The target was the adenylate kinase/UMP-CMP kinase of Giardia intestinalis.

Target sequence: MKVIVFLLGGPGAGKSTQADLLAKHPKVACVGAGDCLRAEMNRAGSEHAAYIKECIANGVIVDGMITAALLHDFCVTSNKEVIIIDGFPRSVNNYNCFLKIFGETPHIMLTLSCSEETLRNRIRQRILSKSTRIDDNEETLMKRIAIYNSETQEIYRELDRKGMRINVEATNNIEETHQRILNKLALYFE

Starting binder, a minibinder of 66 residues: MEIYNREFYQVALVILEIYVENGEYLTPEEFREVIEAIRELFGFDDFDEEMFEKLRDEYEEMVKQR

In silico complex, binder last:
């Protein structure tokens, strides 16, 4: 049976970098929920393409049953033993759709975090680098990010109660962070 | 109906508004760089060109209102 791993991370945690590194492992395939939706939107013969395109254009979330079905199709057709699902679930509803379609829980939920200081530094350097009034702008943005994070915290708490969550704190040392992740997943690479 | 991943869009609007309020207008290249940096920071993998163009339209409207 395939090993299913959710890969999640808050802002600034370097999730994309770590997903790319994990995808290099010969037993691993990574799949993003957004990539699945874009591929289906452009697939000839898709019964969902027009619906998905309209949802994206209007900022409306695609039915989570469709997203979970696409992820399931990826997992079933992949020849890899470990499937990293990147950026899903992002809500309790997404997770419930996953359970309905897959009929099983993930084997692990890997969450990447970074310190608030690291996040502030990355915002200053990468997002607000052109701004001359960083202090006021930064606090406004941090409050907005906190609102963004509240929904994902409910998912993290739910999966923590079931004992499926493992957290890794990301640092500026990409390779060290990668090795910590591999150590947490070691049982599934044998 | 749950709005999936709309928060990227809302965070992006806040950042663009900050630049406009400060009189620090972004060139087209800078605009794309800022949007991409936000996407990368949040790990937002369902971003597409339609969302990018919608953000650009909103930004251009903000600039016109100044």
């Amino acid at each position: 049976m395939k090993v299913i791993v959710f890969l999640l991370g808050g802002p600034g945690a370097g999730k994309s970098t770590q997903a790319d590194l994990l995808a290099k492992h010969p037993k691993v395939a990574c799949v993003g929920a957004g990539d699945c939706l874009r591929a289906e939107m452009n697939r000839a013969g898709s019964e969902h393409a027009a619906y998905i395109k309209e949802c994206i254009a209007n900022g409306v979330i695609v039915d989570g049953m469709i997203t979970a079905a696409l992820l399931h199709d990826f997992c079933v057709t992949s020849n890899k033993e470990v499937i990293i699902i990147d950026g899903f679930p992002r809500s309790v509803n997404n997770y419930n759709c996953f359970l309905k379609i897959f009929g099983e829980t993930p084997h692990i939920m890997l969450t990447l975090s970074c310190s608030e200081e690291t996040l502030r530094n990355r915002i200053r350097q990468r997002i607000l680098s052109k701004s001359t009034r960083i202090d006021d702008n930064e606090e406004t943005l941090m409050k907005r990010i906190a609102i963004y994070n509240s929904e994902t915290q409910e998912i993290y708490r739910e999966l923590d109660r079931k004992g499926m969550r493992i957290n890794v704190e990301a640092t500026n040392n990409i390779e060290e962070t990668h090795q910590r992740i591999l150590n947490k997943l070691a049982l599934y690479f044998e | 109906m749950e709005i999936y991943n709309r928060e990227f869009y809302q965070v992006a609007l806040v950042i663009l508004e900050i630049y406009v309020e400060n009189g620090e207008y972004l060139t087209p290249e800078e605009f794309r760089e800022v949007i991409e940096a936000i996407r990368e920071l949040f790990g937002f993998d369902d971003f597409d060109e339609e969302m990018f163009e919608k953000l650009r339209d909103e930004y251009e409207e903000m600039v016109k209102q100044r």

All structures and binding changes described here were predicted by computation, and none was checked by measurement.

With Val14→Ile and Ile15→Val in the binder's first helix, the predicted hold on the target tightened. Val14 had rested against the target's Arg144, and the longer isoleucine reached Leu141 as well. The smaller Val15 still touched the target's Ile127 and Leu141. Moving one methyl group between neighbors may have fitted this hydrophobic surface better, though neither mutation was tested alone. This design became the reference, the best so far, on which the next step was built.

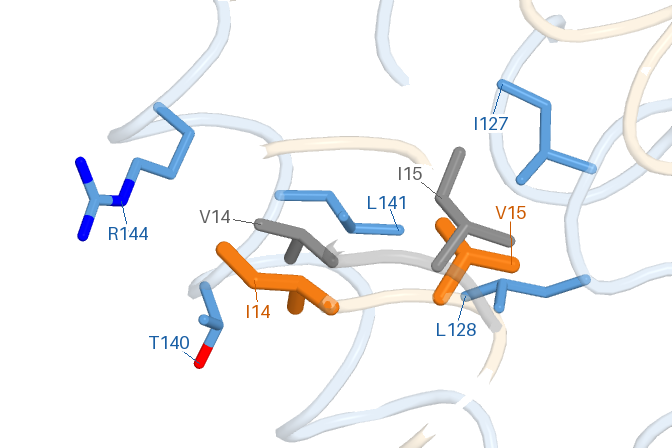
Val14→Ile and Ile15→Val beside the target's Ile127, Leu141 and Arg144, with old side chains in gray, new ones in orange and target residues in blue. These views use one predicted model apiece and draw its polar contacts as dashes; the discussion ignores those that don't recur across predictions.

The next step evaluated Glu7→Phe, also in the first helix. This binder was predicted to bind more strongly than the reference. Glu7 had lain against the target's Tyr148, close to the like charge of Glu151. Phenylalanine kept Tyr148 and added the target's Arg144 and Ile145, so the gain plausibly came from covering a partly nonpolar helix face while removing a repulsion. Nearby, the binder's Gln10 gained a hydrogen bond to Arg144. Phe7 was carried forward.

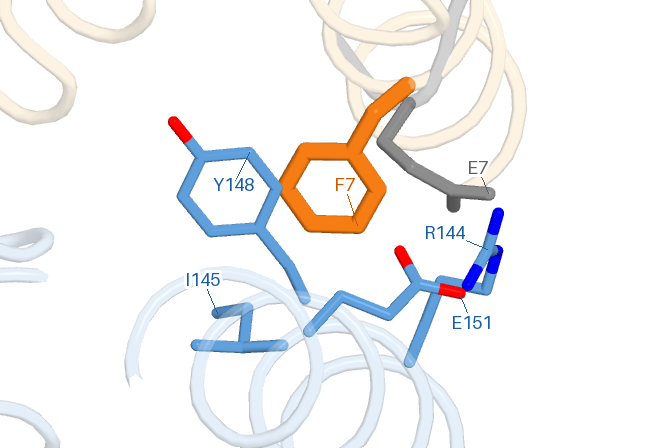
Glu7→Phe with the target's Arg144, Ile145, Tyr148 and Glu151.

The binder then received Leu26→Phe in a loop, with Glu30→Pro and Glu33→Met in its second helix. The predicted outcome was a steep decline. All three old residues had been near the target's Lys130: Leu26 grazed it, Glu30 leaned on it and Glu33 formed a salt bridge with it. The variant could not be placed reliably on the target, leaving its contacts unknown. Removing the acids or straining the helix with proline could have been responsible. The reference stood.

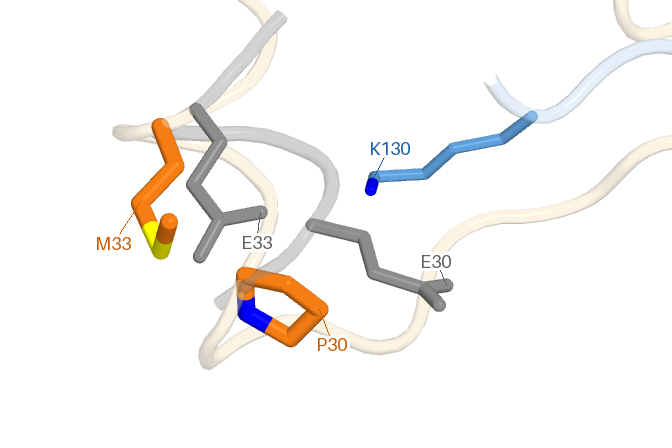
Glu30→Pro and Glu33→Met near the target's Lys130, with the variant laid onto the earlier design's pose.

In predicted binding, the variant with Glu2→Gln near the N-terminus and Glu50→Asp in the third helix was essentially unchanged. Gln2 preserved the contact with the target's Ile61 and added Val60, while the shorter Asp50 let go of the target's Ala57. These peripheral changes may have been unimportant or may have canceled out. Neither was kept.

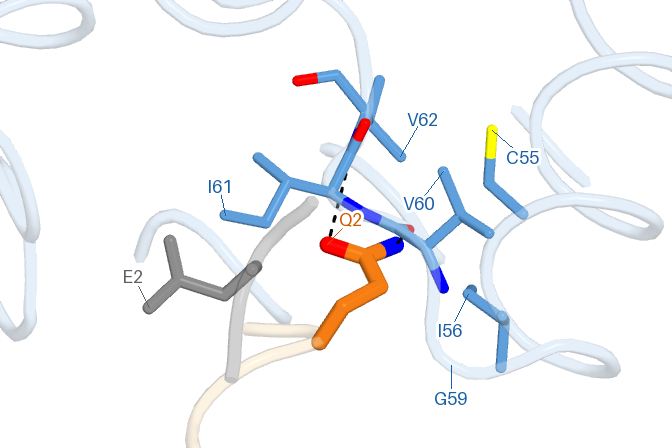
Glu2→Gln near the target's Val60 and Ile61, with the old binder laid onto the new pose.

With Glu2→Ser, Glu40→Asp and Gly43→Asp, the modelled grip on the target grew firmer. Ser2 stayed against the target's Ile61 and gained a backbone-to-backbone hydrogen bond with Gly59. Position 40, in the second helix, had no lasting contact before or after. In the following loop, Gly43 had also lacked a steady partner, whereas Asp43 lay against the target's Lys15 and hydrogen-bonded to Ser16. These belong to the kinase's phosphate-binding motif, a plausible home for a carboxylate. The three mutations entered the reference together, their separate contributions unknown.

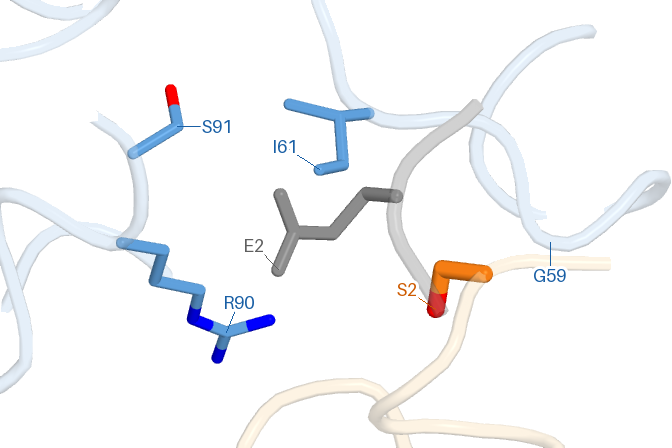
Glu2→Ser with the target's Gly59, Ile61 and Arg90.

Ile14→Leu and Glu30→Asp were evaluated next, and this binder was expected to bind more tightly than the reference. Leu14 kept the target's Leu141 but exchanged Arg144 for Thr140. Glu30 had only rested on the target's Lys130, while the shorter Asp30 also formed a salt bridge with it. That charge pairing was a likely contributor, although the step did not isolate it. Both mutations were adopted.

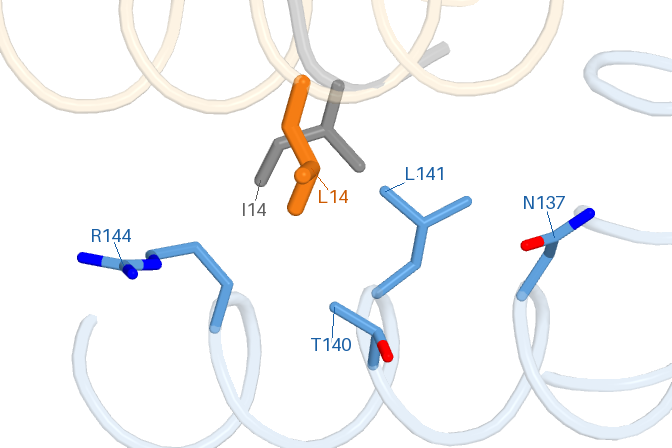
Ile14→Leu among the target's Thr140, Leu141 and Arg144.

Another step introduced Ile38→Leu and Phe42→Tyr in the second helix. The computed result was a large loss of binding. Leu38 still met the target's Ile127, and Tyr42 met Pro11 and Tyr148 as phenylalanine had, so the local contacts did not explain it. Farther away, the binder's Ser2 lost the target's Gly59 and Ile61, and Tyr4 also left Ile61. The added hydroxyl or altered branching may have disturbed the binder's seating. The pair was discarded.

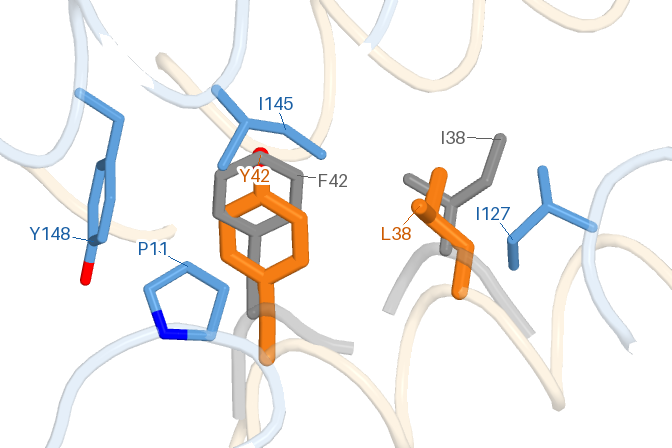
Ile38→Leu and Phe42→Tyr with the target's Pro11, Ile127, Ile145 and Tyr148.

The variant carrying Gln10→Tyr, Asn22→Gln and Phe42→Leu was impaired in predicted binding. Gln10 had by now only brushed the target's Arg144, whereas tyrosine lay against it and formed a hydrogen bond. Gln22, at the end of the first helix, retained the target's Ser131 and Arg133 and added a hydrogen bond to the Arg133 backbone. However, Leu42 kept the target's Pro11 without reaching Tyr148, and the binder's Glu24 lost its hydrogen bond to Ser131. These losses may have outweighed the new polar contacts, and the reference was retained.

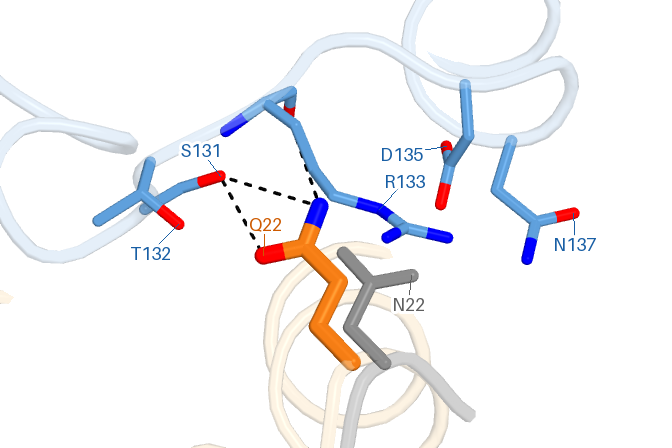
Asn22→Gln beside the target's Ser131, Thr132 and Arg133.

With Phe7→Ser and Ile18→Leu, both in the first helix, the predicted hold loosened sharply. In the reference, Phe7 covered the target's Ile147, Tyr148 and Glu151, but the small serine touched only Tyr148. Ile18 had fitted against the target's Leu128, Asn137 and Leu141; leucine kept Asn137 and traded the two leucines for Thr140. The whole binder shifted and Ser2 lost its contacts, consistent with weakened hydrophobic anchoring along this helix. Neither mutation was carried forward.

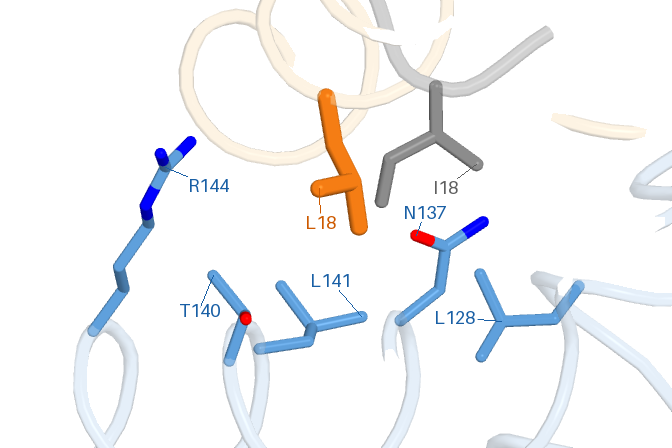
Ile18→Leu with the target's Leu128, Asn137, Thr140 and Leu141.

The following step tested Phe7→Leu with Asp45→Pro, in the loop after the second helix. This binder was predicted to bind more weakly than the reference. Leu7 retained the target's Tyr148 and Glu151 but not Ile147. Pro45 preserved a backbone hydrogen bond to the target's Arg38, yet lacked aspartate's salt bridge to that residue and its hydrogen bond to the Gly34 backbone. Either the missing ring or the missing carboxylate could have caused the decline. The reference did not change.

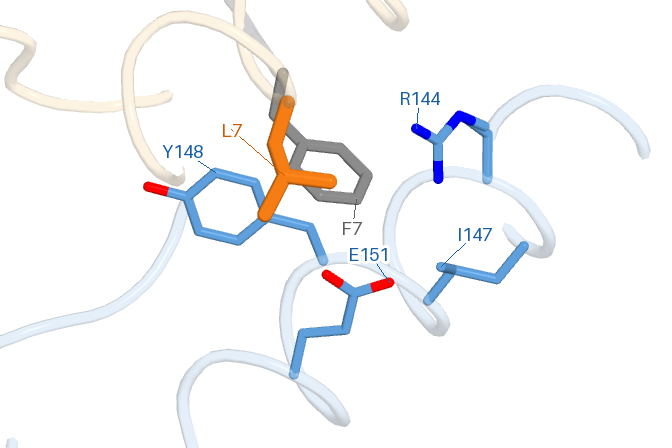
Phe7→Leu with the target's Ile147, Tyr148 and Glu151.

The binder was next given Arg6→Lys in the first helix, Glu33→Asp in the second and Asp46→Tyr in the loop beyond. Predicted binding declined. Lys6 gave up only a marginal contact with the target's Glu151, and Asp33 maintained the salt bridge to Lys130. Tyr46 replaced a salt bridge to the target's Arg90 with packing on Leu37, while the binder's neighboring Asp45 lost its side-chain bonds to Gly34 and Arg38. A bulky neutral ring probably suited this basic region less well than an acid. The variant was set aside.

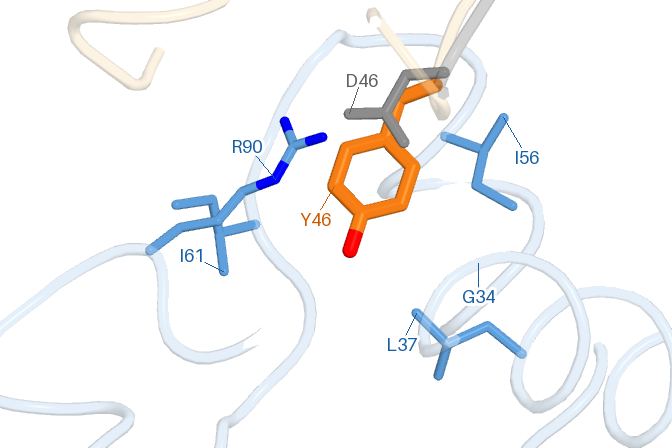
Asp46→Tyr near the target's Leu37 and Arg90.

Predicted binding of the Val15→Ile and Ile18→Leu variant was severely impaired. Ile15 touched the same target residues as valine, Ile127 and Leu141. Leu18 again lost the target's Leu128 and Leu141, keeping only Asn137, and the binder's Tyr19 also came away from Leu128. The repeated loss suggested that isoleucine's branching mattered at position 18, although leucine was never tried there alone. The reference was kept.

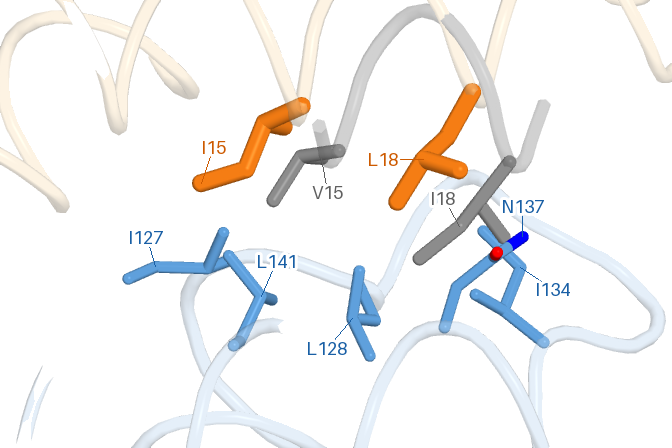
Val15→Ile and Ile18→Leu with the target's Ile127, Leu128, Asn137 and Leu141.

With Asn5→Asp in the first helix and Asp30→Asn in the second, the computed hold became much looser. Asn5 had rested on the target's Gly59, but aspartate found no stable partner, and the binder's Ser2 and Tyr4 lost their backbone hydrogen bonds to the target. Neutral Asn30 still touched the target's Lys130 without the salt bridge. Changing charge at nearly constant size thus appeared to unsettle two separate sites. Both mutations were dropped.

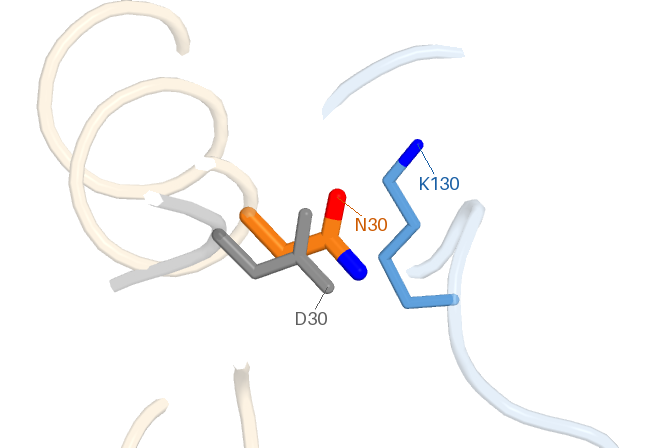
Asp30→Asn beside the target's Lys130.

Gln10→Asp and Leu14→Ile were then evaluated, giving a binder predicted to bind more strongly than the reference. Where Gln10 had hardly reached the target's Arg144, Asp10 packed against it and formed a salt bridge. Ile14 kept the target's Thr140 and Leu141 and regained Arg144. Because the opposite swap at position 14 had also been part of an improvement, the new charge pair seemed the likelier cause. This design became the reference.

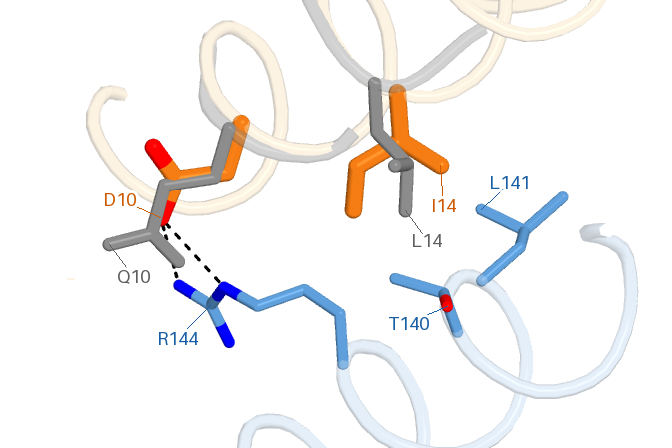
Gln10→Asp and Leu14→Ile with the target's Thr140, Leu141 and Arg144.

A further step combined Tyr4→Arg, Phe42→Val and Asp46→Asn. The predicted outcome was a large decline. In the first helix, Arg4 lost tyrosine's contact with the target's Ile61 and its hydrogen bond to the Arg90 backbone, and brought a positive charge close to Arg90. Val42 made no lasting contact where phenylalanine had met the target's Pro11, Ile127 and Ile145. Asn46 lost the salt bridge to Arg90 and merely skimmed the target's Ile56. Each mutation could have contributed, and none was kept.

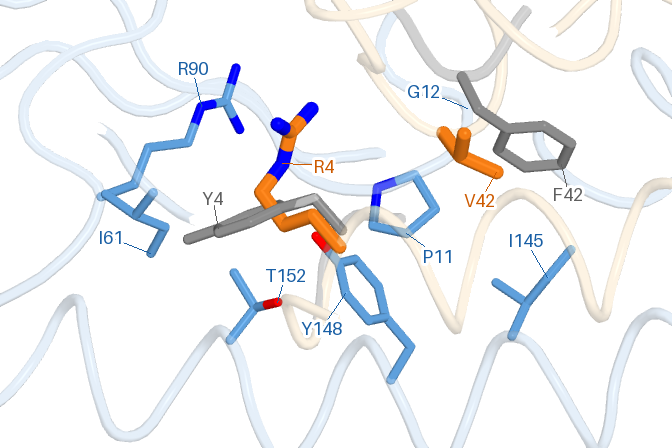
Tyr4→Arg and Phe42→Val with the target's Pro11, Ile61, Arg90, Ile145 and Tyr148.

The best design overall was the one produced by Gln10→Asp and Leu14→Ile, predicted to bind far better than the start and with a confidently modelled interface. Relative to the starting binder, it carried Glu2→Ser, Glu7→Phe, Gln10→Asp, Val14→Ile, Ile15→Val, Glu30→Asp, Glu40→Asp and Gly43→Asp.

Final sequence: MSIYNRFFYDVALIVLEIYVENGEYLTPEDFREVIEAIRDLFDFDDFDEEMFEKLRDEYEEMVKQR

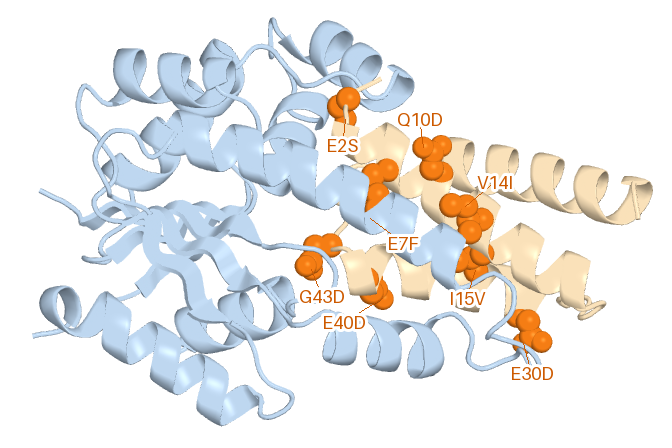
The whole final complex, with the target in pale blue, the binder in pale orange and side chains that differ from the start as orange spheres.

The predictions favored a closely fitted hydrophobic surface on the binder: Phe7 against the target's Ile145 and Tyr148, isoleucine or leucine at position 14 against Leu141, Val15 against Ile127, Ile18 against Leu128, and Phe42 against Pro11, Ile127 and Ile145. Only Phe7 was supported by a mutation made alone. The binder's Tyr19, Glu24 and Leu41 engaged the target from start to finish but were never varied.

Around that surface, the predictions favored acids facing the target's basic residues: Asp10 at Arg144, Asp30 and Glu33 at Lys130, Asp43 at Lys15, Asp45 at Arg38 and Asp46 at Arg90. They also favored keeping the binder's Ser2, Tyr4 and Asn5 against the target's Gly59 and Ile61. Judging mostly from combined mutations, the changes to avoid were neutralizing those acids, putting proline in the second helix, charging positions 4 or 5, shrinking Phe7, and replacing Ile18 or Phe42, even with a close chemical relative.